Side-chain changes in a minibinder against lymphocyte antigen 86

This site on lymphocyte antigen 86 from Clupeoidei poses a mixed chemical problem. It offers aliphatic and aromatic side chains to cover, a strand whose backbone can accept a partner, and both acidic and basic residues nearby. A 67-residue minibinder has to accommodate them all. Structures and outcomes here are computed, not measured, with the effect of each change inferred from a predicted complex.

Target sequence: MALLFMSQAVLLFKATAEQVRWPEHVLCNSPNFQLSYVSCDPFQDVGLTLNPCPDLHSVQVNSSLSLVLNHSIEELYLSLDLIHGDQKPIHYDDSLCLSHLPRFTFCGRRKGELVNHDWPLKIKAIRYIKGQFNAEIRLVNQDGHQIACANVSLNKG

Starting binder sequence: MSDEDRASAYALLLIAVSFFSGDDFENATVTLDDVTMRPEEALRKAARELGEDNEIARYILEKLERR

Co-folded model of the target and the binder:
């Protein structure tokens, strides 16, 4: 009898262990440019890609987002903090989905649906960047529910 | 923040604006030094702070003129 209660207590103790963190995803790892991210959403990872990895001569890239929705996105709001050292962050806010102005085909999707979207872009400004920077990117819906969160690390030589 | 670090931060801002807003800034804002403003205003402020001879400032202004 006492051994059964002790085994139950051990199982309950293990259940209070730290949550498993999401893996770091490396988007670029060249000698002078490292870019990676980690999901900061406690409930899901997020799929981001960047192809090709930009350099001084190749600035045309295709980026993509993949995630399964934990909440609907009738409206979708972006919050980005660009962080360097102890300086005040540069903050960027945008509305990606509004009910009268759905900018993307994924606007209005419901819980359990896949979002899979590509952005082709030119990032010529990458050649002017030097140093270590971090960003936090959050997506939030009309009810204040977090849809995605990513902590991004950039290092450019 | 060094001048190089500041210039790099503004280049990253330009990338973020271009990535998320594209050519349509109507629903976006930027906060610099606790002042919230439109993305074009923020980028012009950044270019002025860097100076006319700065390569990033000239690139920012070139991108804004293409709109």
């Amino acid at each position: 009898m006492a051994l059964l209660f002790m085994s139950q207590a051990v199982l309950l103790f293990k259940a209070t262990a730290e949550q498993v963190r999401w893996p770091e995803h490396v988007l670029c790892n060249s000698p002078n440019f490292q870019l990676s991210y980690v999901s900061c959403d406690p409930f899901q990872d997020v799929g981001l890609t960047l192809n090709p990895c930009p350099d001084l001569h190749s600035v045309q890239v295709n980026s993509s987002l993949s995630l399964v929705l934990n909440h609907s996105i009738e409206e979708l709001y972006l919050s980005l903090d660009l962080i360097h050292g102890d300086q005040k962050p540069i903050h960027y806010d945008d509305s990606l989905c509004l009910s009268h102005l759905p900018r993307f085909t994924f606007c209005g999707r419901r819980k359990g649906e896949l979002v899979n979207h590509d952005w082709p872009l030119k990032i010529k400004a990458i050649r002017y960047i030097k140093g270590q920077f971090n960003a936090e990117i959050r997506l939030v819906n009309q009810d204040g529910h977090q849809i995605a969160c990513a902590n991004v690390s950039l290092n450019k030589g | 923040m060094s001048d190089e670090d500041r210039a790099s931060a503004y280049a990253l801002l330009l990338i973020a604006v271009s990535f998320f807003s594209g050519d349509d800034f109507e629903n976006a804002t930027v906060t610099l030094d606790d002042v919230t403003m439109r993305p074009e205003e923020a980028l012009r402020k950044a270019a002025r702070e860097l100076g006319e001879d700065n390569e990033i400032a000239r690139y920012i202004l070139e991108k804004l003129e293409r709109r």

In the starting model, the binder's first helix lies across a nonpolar target surface that includes L82, I90, Y92, I129 and F133. Binder T29 and T31 pair through their backbones with target D93 and H91, and the third helix rests on target Y128. Every change is made in the binder, and each candidate is built on and compared with the current lead, initially the starting design.

Following S8R, predicted binding to the target is reduced. In the first helix, the serine packs against target I129 and F133 and hydrogen-bonds to the backbone of K130. Arginine gives up these interactions and lies against K130 itself, so both bulk and like charge may count against it.

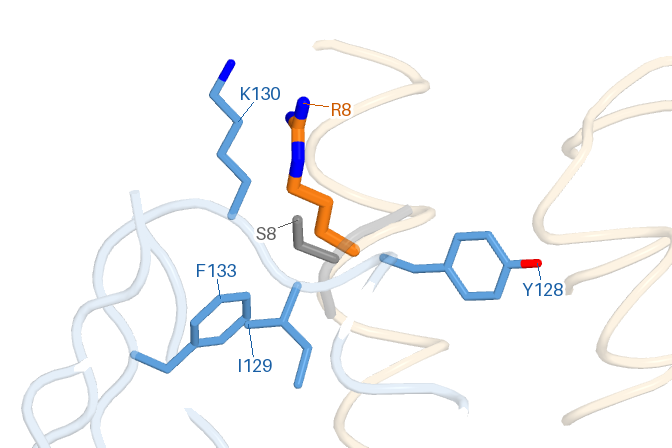
Binder S8R near target I129, K130 and F133, with the old side chain gray, the new one orange and target residues blue, as in all close-ups. Dashes in these pictures mark polar contacts in a single prediction; the text counts only contacts that most of the models share.

V30S probably gives a much worse binder, according to the prediction. The valine sits between the pairing residues of the binder strand and covers target Y92. The variant cannot be placed reliably, so its contacts are unknown, but a small hydroxyl side chain would plausibly cost both nonpolar packing and strand stability.

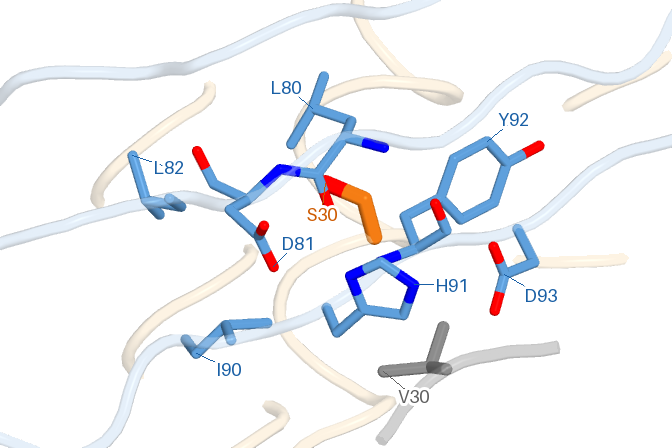
V30S, laid onto the earlier design's pose, near target I90, H91 and Y92.

Against the current lead, L32W is predicted to leave binding about the same. Tryptophan takes over leucine's contact with target I90, although binder V30 loses its packing on target Y92. This end of the strand seems to accept a larger hydrophobe without profiting from it.

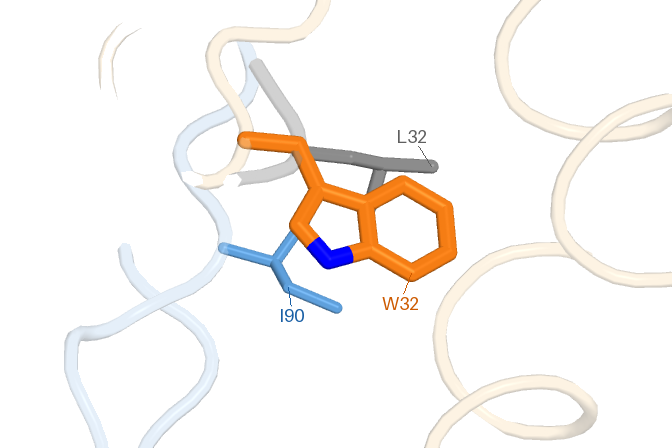
L32W beside target I90.

The E55S/Y59Q variant is expected to bind about as well as the current lead. Both third-helix positions still touch target Y128. Glutamine keeps tyrosine's contact with target K124 but not with A125, and a new salt bridge from binder E62 to K124 may compensate.

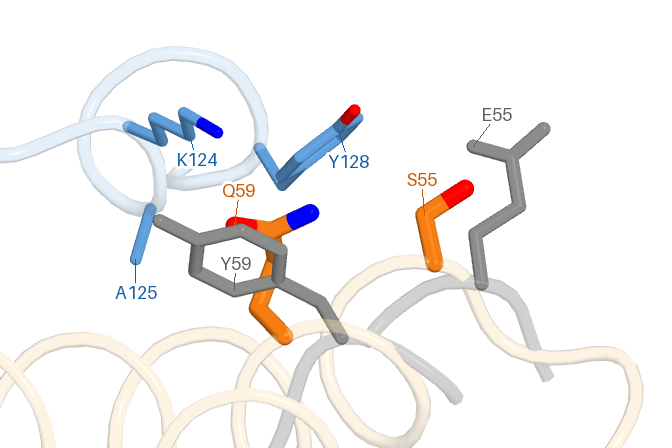
E55S/Y59Q near target K124, A125 and Y128.

With S8A/P39D, predicted binding falls sharply, and no dependable pose emerges. Alanine removes the hydroxyl available to the backbone of target K130. Binder P39, in the second helix, has no consistent target contact, but replacing it could disturb the fold. The two effects cannot be separated.

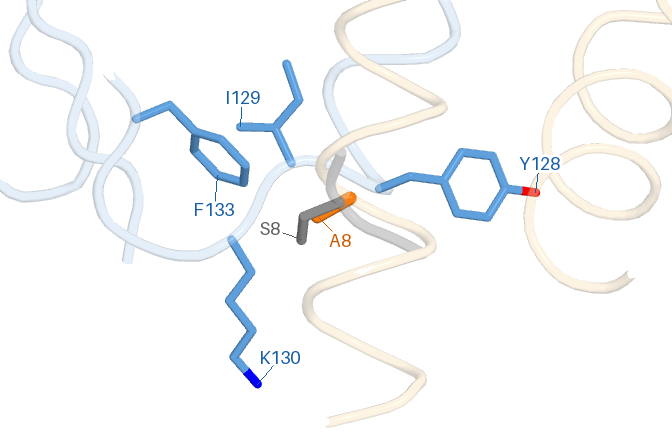
S8A, from the S8A/P39D candidate, near target I129, K130 and F133.

L13Y/L14F is modelled as a much worse binder. Tyrosine still meets target I90, and position 14 only grazes target A125 before and after. Elsewhere, binder D5 loses target H84 and binder F20 loses target Y92, suggesting that the added aromatic bulk unsettles the first helix.

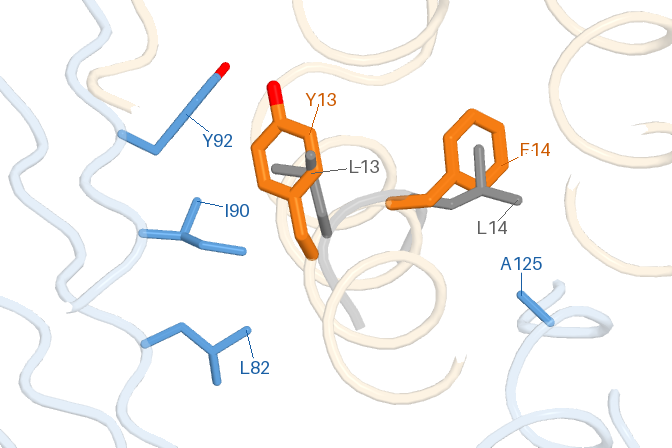
L13Y/L14F with target L82, I90, Y92 and A125.

Relative to the current lead, F20L/A28S is predicted to bind less well. Leucine retains phenylalanine's contacts with target L78 and Y92, while serine, in the following loop, still touches target Y92 and D94. With the partners unchanged, the contacts do not explain the decline.

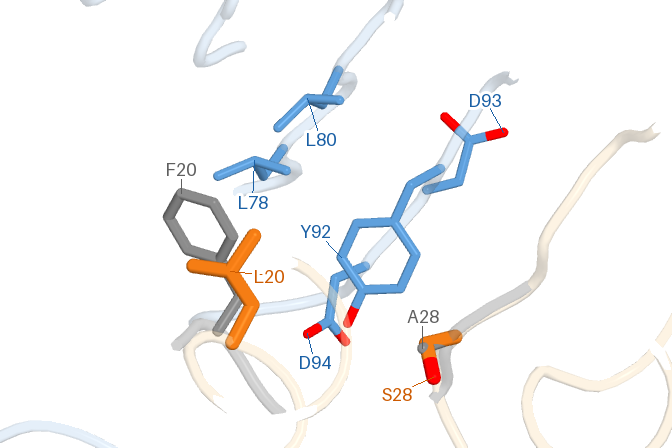
F20L/A28S near target L78, Y92 and D94.

The N27R variant is expected to be better able to bind the target. In this loop, asparagine makes a backbone hydrogen bond with target S95. Arginine instead packs along target S95, L98 and L101, and binder F20 gains target L96. The extra packing apparently outweighs the nearby positive charge of target R103 and the loss of a salt bridge between binder D34 and target K88. This candidate becomes the current lead.

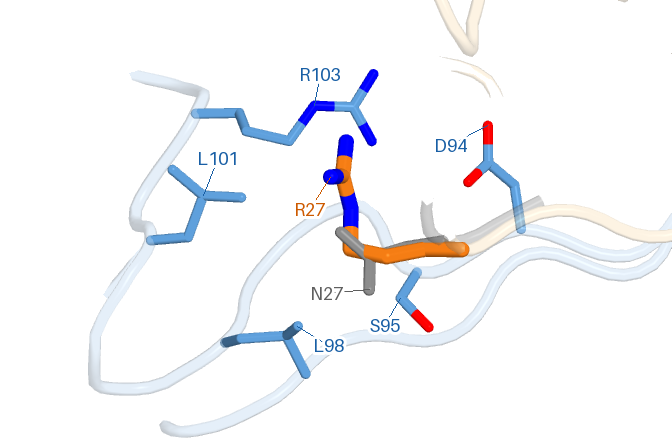
N27R among target S95, L98, L101 and R103.

Following I56P, predicted binding is essentially unaltered. Proline touches target Y128 as isoleucine does. It usually strains a helix, but may be tolerated this near the start of the third.

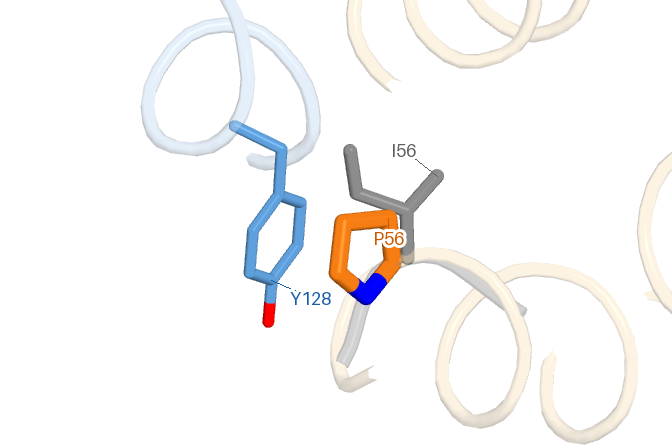
I56P against target Y128.

I56A is probably a neutral change in the model. Even a methyl group maintains the contact with target Y128, so isoleucine's branched side chain seems to add little. The current lead keeps I56.

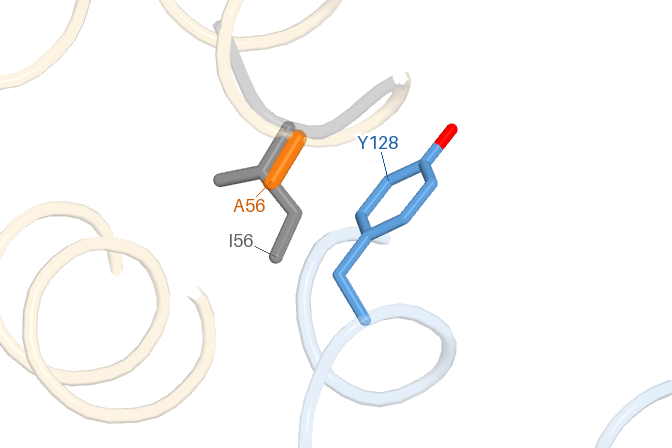
I56A against target Y128.

Against the current lead, L13V/F19L is predicted to give a poorer binder. Valine still touches target I90, and leucine keeps phenylalanine's partners, target W119 and L121. Both first-helix side chains shrink and may fill their spaces less well, though the contacts do not show which matters.

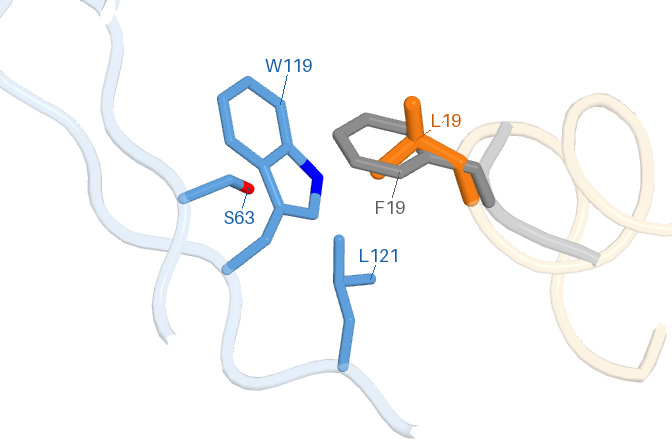
F19L, from the L13V/F19L candidate, near target S63, W119 and L121.

The G22I variant is expected to be less able to bind. The glycine, just past the first helix, only brushes target R103, and isoleucine finds no lasting partner. The cost may lie in the loop's shape, since glycine permits backbone angles that isoleucine resists.

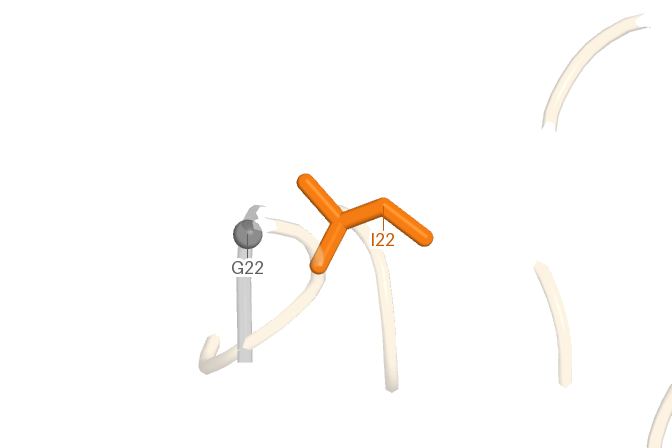
G22I, with no target residue close enough to be drawn.

Following A28D, modelled binding is reduced. Aspartate keeps alanine's contacts and adds a hydrogen bond to target Y92, but places a negative charge beside target D94, which loses its hydrogen bond with binder S21. Repulsion is a plausible cause.

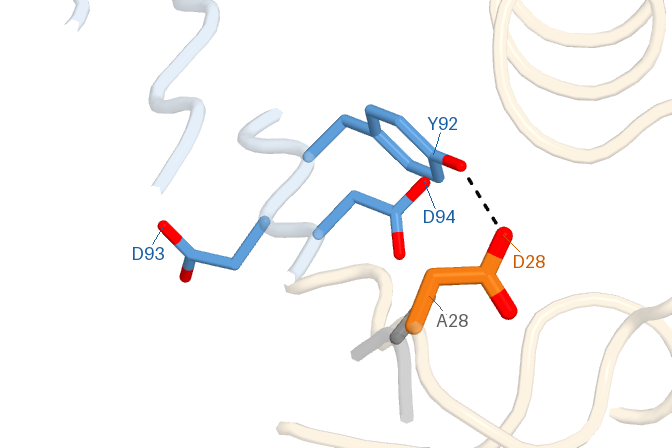
A28D beside target Y92, D93 and D94.

S21A/A28P probably gives a better binder, by the model's estimate. At the end of the first helix, alanine gives up serine's hydrogen bonds to target Y92 and D94 but makes a backbone hydrogen bond to Y92. Proline keeps the packing of position 28 on both and may stiffen the loop. Binder R27 now forms a salt bridge with target D94 and a hydrogen bond to the S95 backbone, while binder D33 extends the strand pairing to target P89. Neither change can be credited alone, and both pass into the current lead.

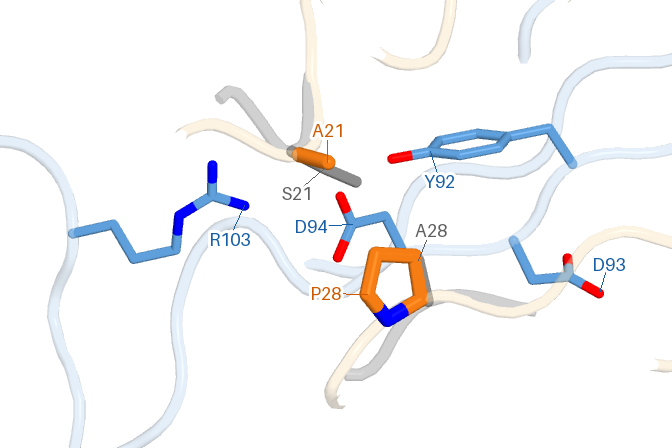
S21A/A28P near target Y92, D94 and R103.

Compared with the current lead, I15A/F20Y is predicted to bind more weakly. Alanine largely surrenders isoleucine's packing on target A125 and I126. Tyrosine keeps phenylalanine's contacts but brings a hydroxyl into the neighbourhood of target L78. Either could contribute, and the backbone bond from binder D33 to target P89 also disappears.

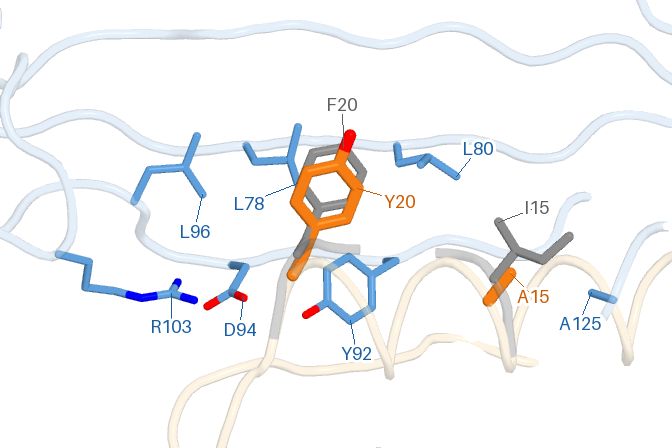
I15A/F20Y with target L78, Y92, R103 and A125.

The L13N/I56L variant is expected to be far less able to bind. Asparagine scarcely reaches target I90, which L13 covers, whereas leucine at 56 still meets target Y128. Since position 56 tolerates proline and alanine, the polar residue at 13 is the likelier cause.

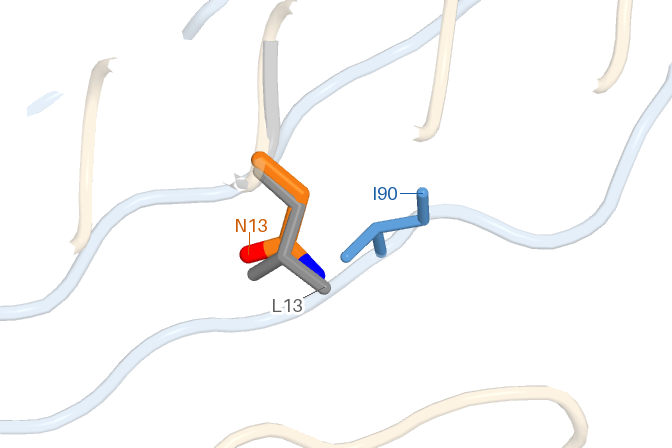
L13N, from the L13N/I56L candidate, beside target I90.

Following A9R, predicted binding is about the same. Alanine in this first-helix position has little contact, while arginine reaches target H84 and I90 and hydrogen-bonds to the backbone of K88. Binder L12 loses target L82, however, which may offset the gains.

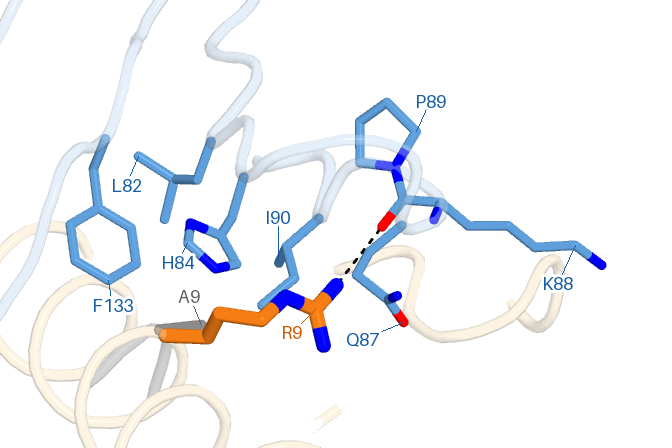
A9R near target H84, K88 and I90.

The best design overall carries S21A/N27R/A28P. Its interface is modelled with confidence, and it is predicted to bind far better than the starting design.

Final binder sequence: MSDEDRASAYALLLIAVSFFAGDDFERPTVTLDDVTMRPEEALRKAARELGEDNEIARYILEKLERR

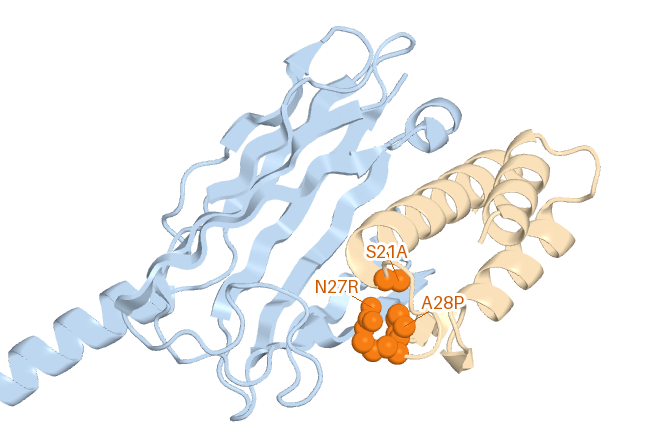
The final complex, with the target pale blue, the binder pale orange and side chains that differ from the start as orange spheres.

For this target, the predictions favor a hydrophobic helix face beside a paired strand, with binder V30 covering target Y92. They support keeping binder L13 on target I90, I15 on A125 and I126, F19 on W119 and L121, and F20 on L78 and Y92, although the evidence for these four comes from paired changes. In and around the connecting loop, they favor arginine at binder position 27 and the combination of alanine at 21 with proline at 28, in which R27 pairs with target D94. Serine remains preferred at binder position 8 and glycine at 22, while positions 9, 32, 55, 56 and 59 appear permissive. The features to avoid are a large positive residue at 8 beside target K130, an acid at 28 beside target D94, a branched side chain at 22, and small polar residues at 30 and probably 13.